The target is an Hpt domain-containing protein from an unclassified Edaphobacter.

Target sequence: MTNYSMTPISQPDPEIFALLEDLWKRHLPVTRERLDLLQQAVQMAVAGSLDETKRDEAQTVAHKLAGNLGMFGYREAGEIAGEIEHHFKTLVPSAANELSTYMQRLLASLDGHI

Starting nanobody, numbered sequentially rather than by an antibody scheme: QVQLVETGGGSVQAGDSLTLSCAASERIDRAEFMGWYRQVPGKEREPVAALLWDDGKINYADSVEGRFTISRDNAKNTMYLRMSSLKPEDTAVYYCAALWPESPRNVDNYWGQGTQVTVSS

The two are predicted to dock like this:
């Protein structure tokens, strides 16, 4: 039992804009669904089993997520989601590991907020 | 699908007023959120006024409270930002933004292209 996650009371300044907090909370289920879809697509890409239909879907979801996160003030997360979108757009075998790294960074950037 | 077009920007003097318009290509009474953001060169885009969905609540950034007023005209599919008592620090590109549901479980975000507001001393 280790608690590595302390309450982020200091100035994390949540990347979320305060005046949008209620809207963010309402849209959390959609955000979680999008993150789950991306994570599954990344796993398929790493396993070499991502087909074109799923790749296109993942690219679209990443695009929407990037814009959404930026709108709420999660600028870093939005930029990472944009990189994920670009990697899905031109996916090659060597990019699958890089895509996995970006996905881990995206989740870490939102830790404690989703 | 949804397009947002800002108009009304321009150059004015400190103390002046301006009203920005955001015309939408769809019914704005179906949006879950509409709001105004601004971006000062070299800084990140920030919200200044937000019209929230269910209760019609309006929130303003502290820096503009009392000076800016968000409103809407559903018949014209247009949201407005009336800016009064403008200050040089209000100089920015202003964007309207919205969240629109495409289906019960899919809500998308939209941005306008921005309109410049410049306030001189």
């Amino acid at each position: 039992m280790t608690n590595y996650s302390m309450t982020p009371i200091s100035q994390p300044d949540p990347e979320i804009f305060a005046l949008l907090e209620d809207l963010w909370k309402r849209h959390l289920p959609v955000t979680r669904e999008r993150l789950d879809l991306l994570q599954q697509a990344v796993q398929m890409a790493v396993a070499g089993s991502l087909d074109e239909t799923k790749r296109d879907e993942a690219q679209t979801v990443a695009h929407k997520l990037a814009g959404n996160l930026g709108m709420f003030g999660y600028r870093e997360a939005g930029e990472i989601a944009g990189e994920i979108e670009h990697h899905f757009k031109t996916l090659v075998p060597s990019a699958a590991n890089e895509l996995s790294t970006y996905m881990q960074r995206l989740l870490a950037s939102l830790d404690g907020h989703i | 699908q949804v397009q947002l077009v800002e108009t009304g920007g321009g150059s004015v003097q400190a103390g002046d007023s301006l009203t920005l318009s955001c015309a939408a290509s769809e019914r704005i009474d179906r949006a879950e959120f509409m709001g105004w953001y601004r971006q000062v060169p070299g800084k990140e885009r920030e919200p200044v006024a937000a019209l929230l969905w269910d209760d019609g609540k309006i929130n303003y950034a502290d820096s503009v409270e009392g000076r800016f007023t968000i409103s809407r005209d559903n018949a014209k599919n247009t949201m407005y930002l009336r800016m009064s008592s403008l200050k040089p620090e209000d100089t920015a590109v202003y964007y309207c933004a919205a969240l629109w549901p495409e289906s019960p479980r899919n809500v998308d975000n939209y941005w306008g292209q921005g309109t410049q507001v410049t306030v001189s001393s």

All structures and binding changes here are computed predictions, unconfirmed by measurement.

Is Asn109Leu, which replaces a CDR3 residue resting against the target's Gly67 and Met71, predicted to weaken binding? Yes, it is, and the starting design remains the incumbent, the best so far. The variant cannot be placed reliably on the target. Leucine may fit poorly here, and its side chain cannot form hydrogen bonds.

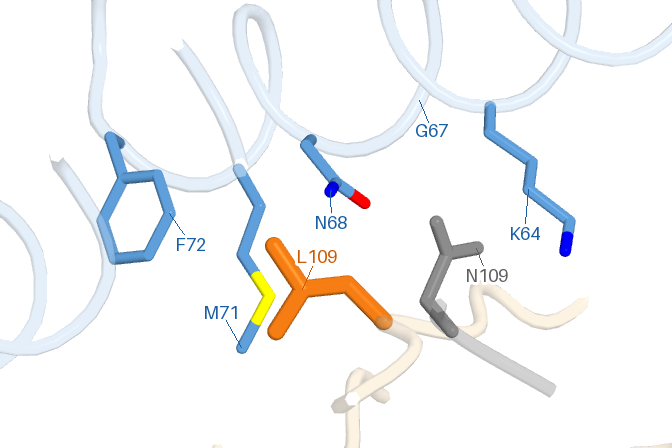
Asn109Leu, with the old side chain gray, the new one orange and target Lys64, Gly67, Asn68, Met71 and Phe72 blue. Throughout, dashed lines are the polar contacts of just the one model drawn; some don't hold up in repeat predictions, and the text doesn't count them.

Is the interaction likely to be reinforced by Glu32Asp/Trp53Glu/Asn109Thr? In CDR1, Glu32 forms a salt bridge with target Arg26 and a hydrogen bond with His27. The binder's Trp53 has no stable contact, while its Asn109 meets target Gly67 and Met71. No, it is likely undermined. Thr109 keeps those neighbors and hydrogen-bonds to target Asn68, but Asp32 loses both partners. Aspartate may be too short, though this round does not isolate it.

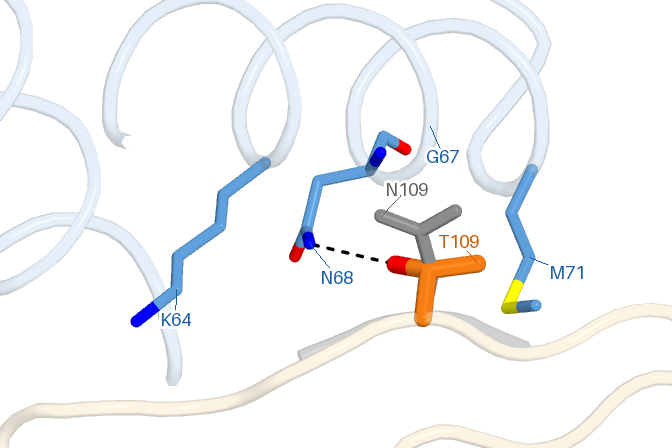
Asn109Thr beside target Lys64, Gly67, Asn68 and Met71, with the old binder overlaid on the new pose.

How does Glu32Trp, replacing that same partner of target Arg26 and His27, change binding? It erodes predicted binding. No dependable pose emerges, but a bulky, neutral ring cannot supply the salt bridge, which plausibly explains the loss.

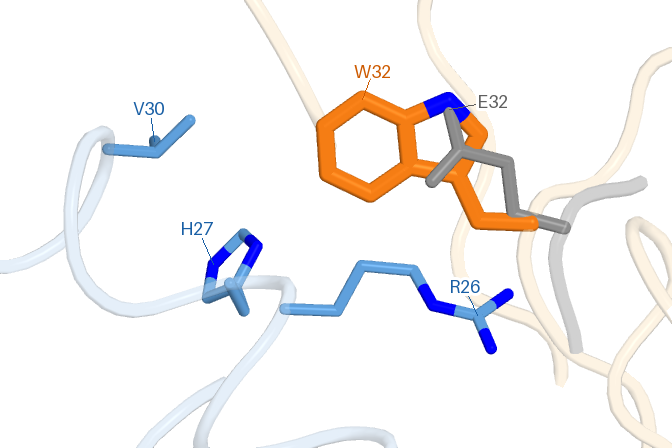
Glu32Trp with target Arg26, His27 and Val30.

Does Ala98Pro, at a CDR3 position that only grazes target Met71, weaken predicted binding? Yes, severely. The variant's placement is uncertain. With so little contact to lose, the likelier cause is that proline distorts the backbone at the base of the loop.

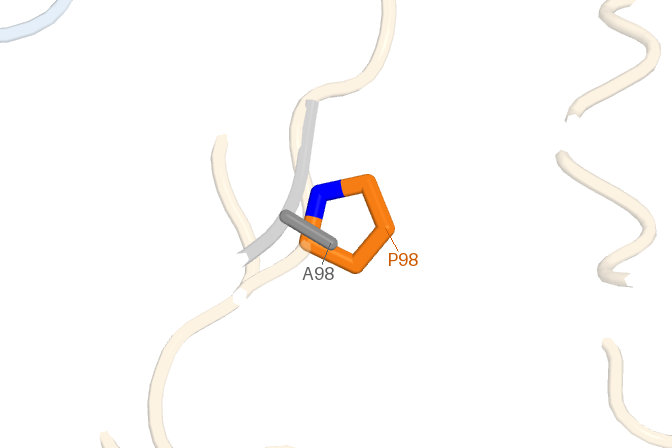
Ala98Pro overlaid on the earlier design's pose, with no target residue near enough to draw.

Is the interaction likely to be reinforced by Asn109Ser, again at the position facing target Gly67 and Met71? Yes, it is likely reinforced, and this variant becomes the incumbent. Ser109 stays against the target's Met71 and hydrogen-bonds to its Asn68 and to the backbone of Gly67 and Asn68. A small polar side chain seems to let the loop settle close to this helix, as leucine may not.

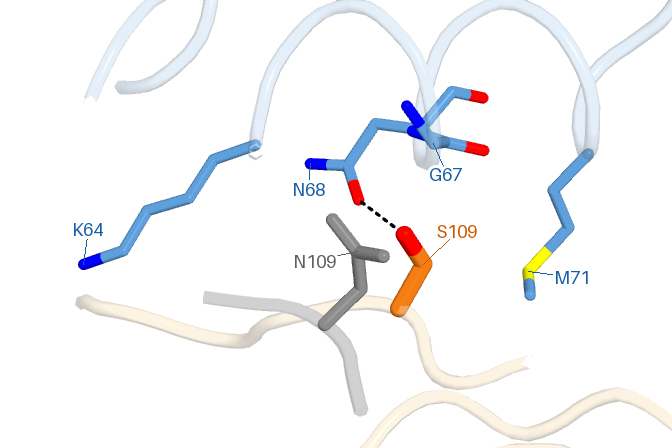
Asn109Ser with target Lys64, Gly67, Asn68 and Met71.

What does Val107Pro/Tyr110Ala do to binding, given that in CDR3 Val107 leans on target His27 and Tyr110 only brushes Met71? It boosts predicted binding, and both mutations are kept. Pro107 lies against target Val30, while Ala110 stays peripheral. The binder's Ala97 now reaches target Met71, although Ser109 gives up some hydrogen bonding. Proline may stiffen the loop in a useful shape, or removing tyrosine may make room; the two effects cannot be separated.

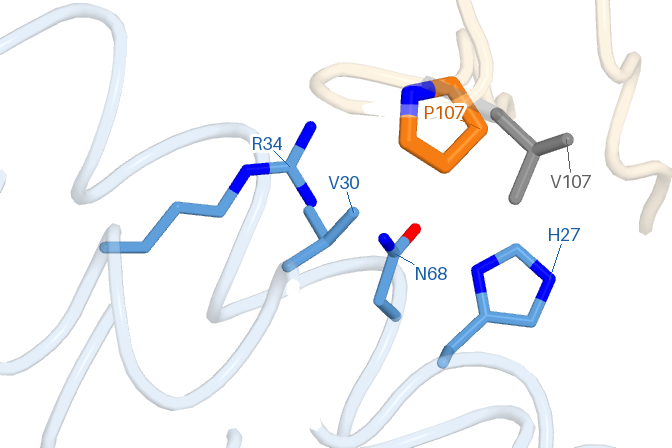
Val107Pro with target His27, Val30, Arg34 and Asn68.

Does Arg105Pro, replacing a CDR3 arginine in marginal contact with target Glu33 and Arg34, weaken binding? No, predicted binding looks about the same, and the incumbent keeps its arginine. Pro105 makes no lasting contact, suggesting that this position contributes little.

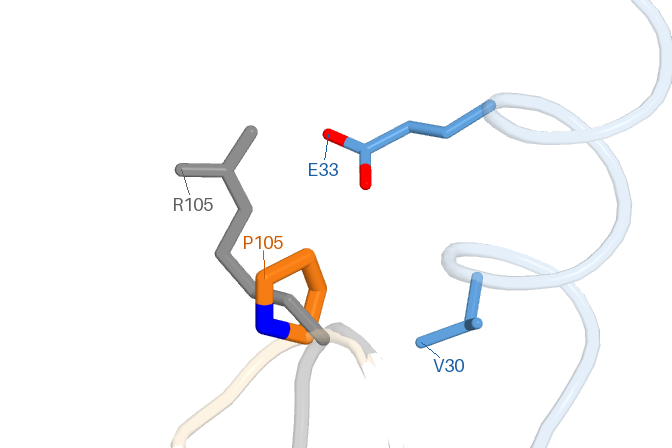
Arg105Pro with target Val30 and Glu33.

Is Glu32Asp/Glu102Arg/Arg105Thr likely to reinforce the interaction? The binder's Glu32 engages target Leu23, Arg26 and His27, whereas its Glu102 has no stable partner and Arg105 only skims the surface. No, the interaction is likely undermined. Arg102 gains a salt bridge to target Glu33 and contact with Val30, but Thr105 makes no steady contact and Asp32 scarcely reaches target His27. As before, shortening Glu32 is the suspected cause, though it is not tested alone.

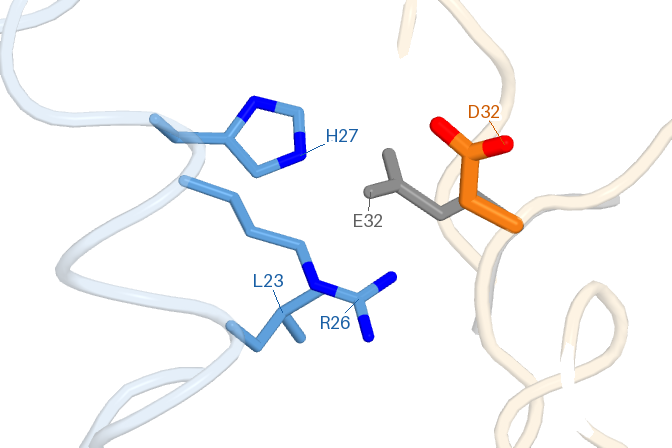
Glu32Asp with target Leu23, Arg26 and His27.

How does Ala97Asn, enlarging a CDR3 residue that sits against target Met71, change binding? It sharply erodes predicted binding. Asn97 still touches that methionine and the binder's Leu99 joins it, but Ser109 loses its contact there. The larger side chain may crowd a snug junction.

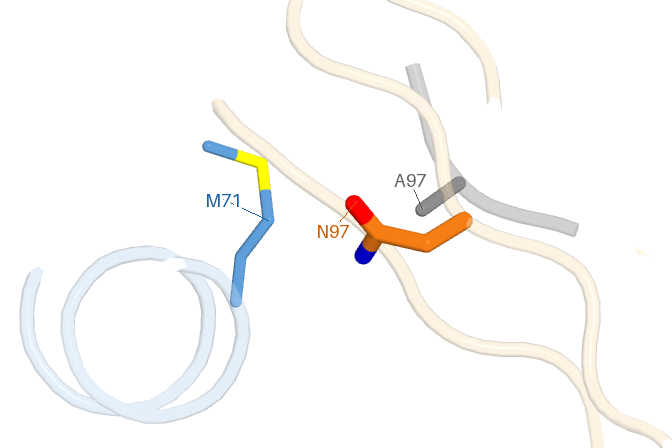
Ala97Asn with target Met71.

Is Lys57Phe, at a CDR2 position just within reach of target Leu19, expected to weaken binding? Yes, greatly. Although an aromatic ring near a leucine sounds favorable, the variant has no trustworthy pose, and the lysine's faint contact does not explain so large a loss.

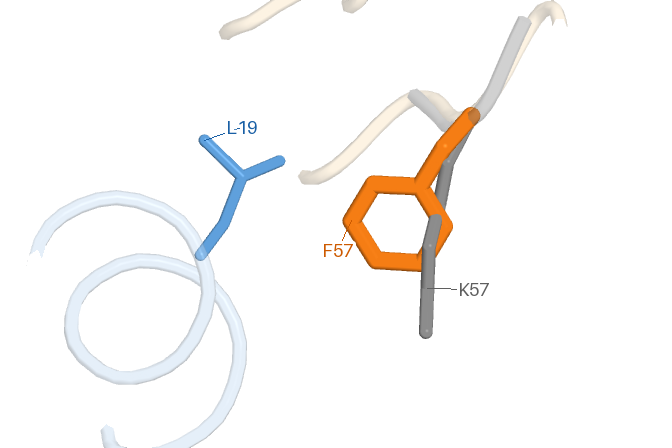
Lys57Phe overlaid on the earlier design's pose, beside target Leu19.

Is the interaction likely to be reinforced by Asp54Gln/Ala97Lys/Ser109Leu? The binder's Asp54 forms a salt bridge with target Arg26, its Ala97 and Ser109 both touch target Met71, and Ser109 hydrogen-bonds to target Asn68. No, it is likely undermined badly. The salt bridge and hydrogen bond disappear, and Leu109 lies against target Lys64 and Gly67 instead. Lys97 retains its contact, but framework Trp111 loses its hold on target Gly67 and Met71. Lost polar bonds and crowding could both contribute.

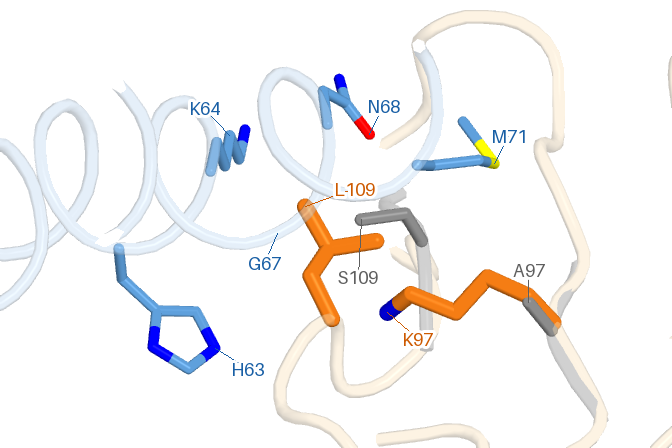
Ser109Leu and Ala97Lys with target His63, Lys64, Gly67, Asn68 and Met71, the old binder overlaid on the new pose.

How does Asn59Phe/Ala97Tyr/Asn106Phe change binding? The binder's Asn59 lies along target Glu15, Ile16 and Leu19, its Ala97 meets target Met71, and its Asn106 grazes target Arg34. The combination erodes predicted binding. Phe59 keeps the same neighbors, Phe106 finds no stable partner, and Tyr97 adds a hydrogen bond to target Asn68. However, Ala50 parts from target Leu19 and Ser109 from target Met71, so the added rings may displace contacts that already fit.

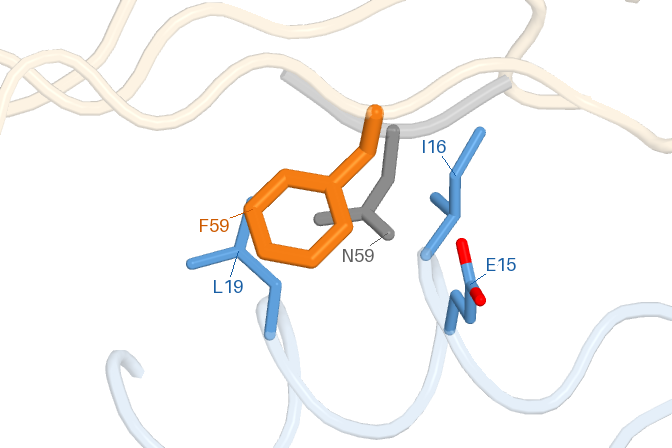
Asn59Phe with target Glu15, Ile16 and Leu19.

Does Ala97Leu, a hydrophobic replacement for the alanine against target Met71, weaken predicted binding? Yes, by a wide margin. Leu97 keeps that contact, but the binder's Ser109 loses it, and its Ala50 and Asp62 separate from target Leu19 and Asp13. Since polar asparagine and nonpolar leucine each fare badly alone, size probably matters more than polarity here.

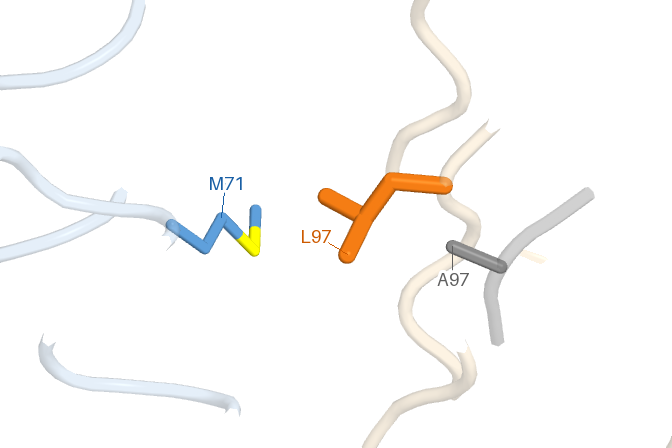
Ala97Leu with target Met71.

Is Asn59Arg, at the CDR2 position alongside target Glu15, Ile16 and Leu19, likely to reinforce the interaction? Yes, it likely does, and the mutation joins the incumbent. Arg59 preserves those contacts and adds a salt bridge to target Glu15. Arginine seems suited to this mixed patch, with a long stem for the hydrophobic residues and a charged tip for the acid. Elsewhere, the binder's Lys57 settles against target Leu19 and its Glu102 pairs with target Arg34.

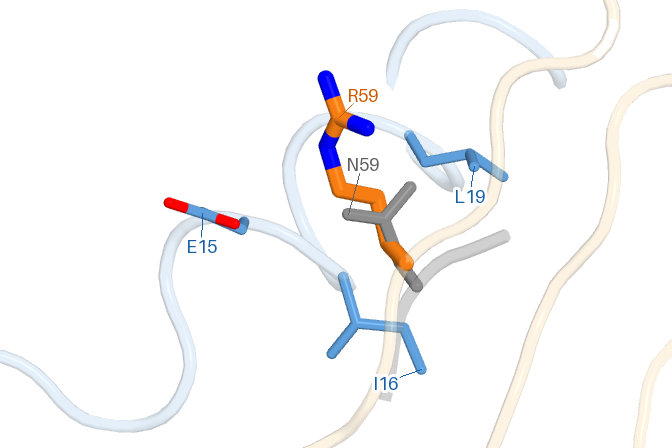
Asn59Arg with target Glu15, Ile16 and Leu19.

What does Glu32Gly/Leu52Ser/Ala110Thr do to binding? The binder's Glu32 holds target Leu23, Arg26 and His27, its Leu52 rests on target Leu19, and its Ala110 brushes target Met71. Predicted binding erodes steeply. Gly32 loses all those partners, while Ser52 still meets target Leu19 and Thr110 remains marginal. The binder's Ala50 and Lys57 also leave that leucine, and Arg59 loses its salt bridge. Removing Glu32 probably hurts, and thinner hydrophobic cover may add to the damage.

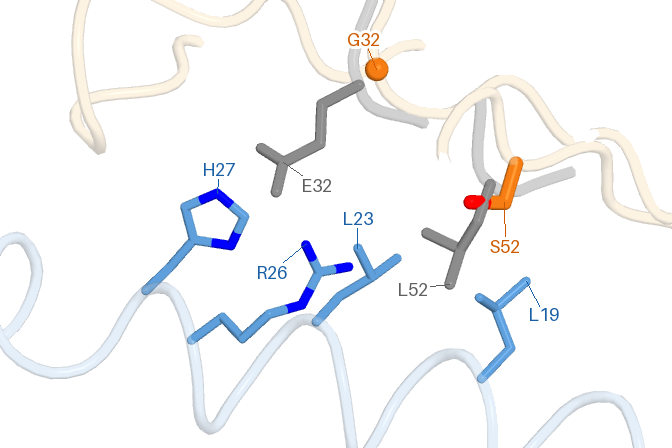
Glu32Gly and Leu52Ser with target Leu19, Leu23, Arg26 and His27.

Does Trp53Val/Pro101Val/Asp108Glu weaken binding, when of the three old residues only Asp108 has a steady contact, a salt bridge to target Lys64? No, it is predicted to strengthen it, and all three mutations are carried forward. Glu108 keeps the bridge, Val101 just reaches target His27, and Val53 has no stable partner. The binder's Asn106 gains hydrogen bonds to target Arg34 and Lys64, and Pro107 gains contact with target His27, although Ala97 and Glu102 lose their partners. CDR3 may be seated better, but no single mutation can take the credit.

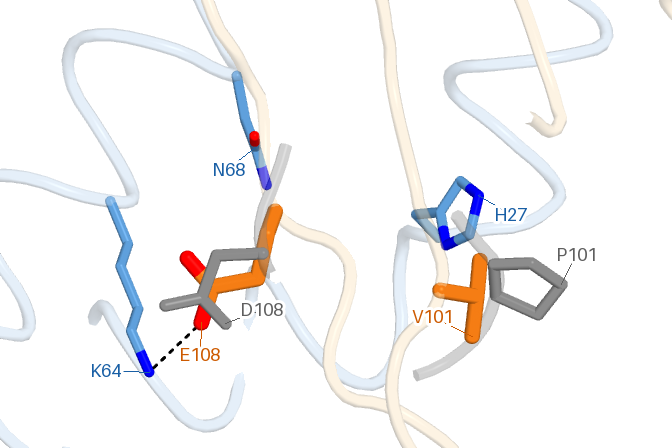
Asp108Glu and Pro101Val with target His27, Lys64 and Asn68.

Is the interaction likely to be reinforced by Phe33Leu, which replaces a CDR1 ring nestled among target Leu19, Leu20, Leu23 and Met71? No, it is likely undermined, and phenylalanine stays. Leu33 reaches only target Leu23 and Met71, apparently being too small to span the patch. The binder's Asp54 also loses its bridge to target Arg26, and its Leu99 leaves target Leu23 and His27.

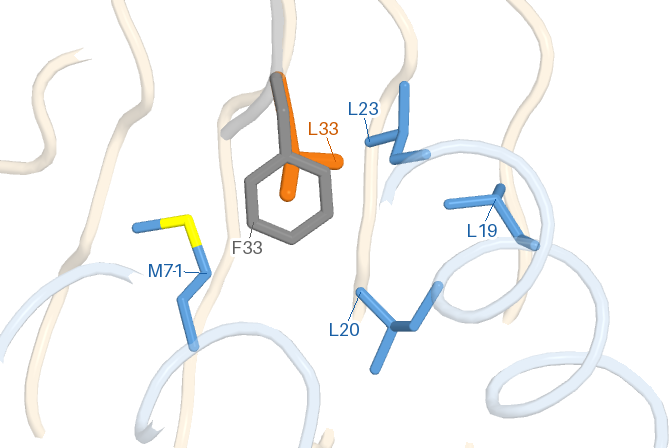
Phe33Leu with target Leu19, Leu20, Leu23 and Met71.

Which design comes out best? It is the one carrying Trp53Val/Asn59Arg/Pro101Val/Val107Pro/Asp108Glu/Asn109Ser/Tyr110Ala, which is predicted to bind far better than the start and has a confidently modelled interface.

Final sequence: QVQLVETGGGSVQAGDSLTLSCAASERIDRAEFMGWYRQVPGKEREPVAALLVDDGKIRYADSVEGRFTISRDNAKNTMYLRMSSLKPEDTAVYYCAALWVESPRNPESAWGQGTQVTVSS

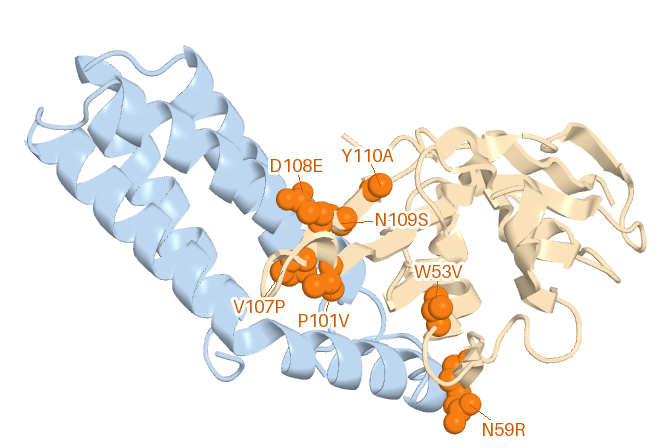
The final complex, with the target pale blue, the binder pale orange and side chains that differ from the start as orange spheres.

What, then, does this target want from a binder? The predictions favor hydrophobic cover over its Ile16, Leu19, Leu20, Leu23 and Met71. The binder supplies this with an aromatic ring at position 33, supported by Tyr37, Pro47, Ala50, Leu52, Leu99 and Trp111. Around that core they favor complementary charges with enough reach: Glu32 and Asp54 for target Arg26, Glu44 for target Arg75, Glu108 for target Lys64, and Arg59 for target Glu15. In CDR3, they favor a small, hydrogen-bonding serine at 109 beside target Gly67 and Asn68. Pro107 also appears to fit well, though, like Glu108, it is tested only alongside other mutations.

The predictions argue against enlarging the binder's Ala97, shortening or neutralizing Glu32, shrinking Phe33, or placing leucine at 109, proline at 98 or phenylalanine at 57. A new contact is not enough in itself, since several variants gain one while losing established contacts and are predicted to bind worse.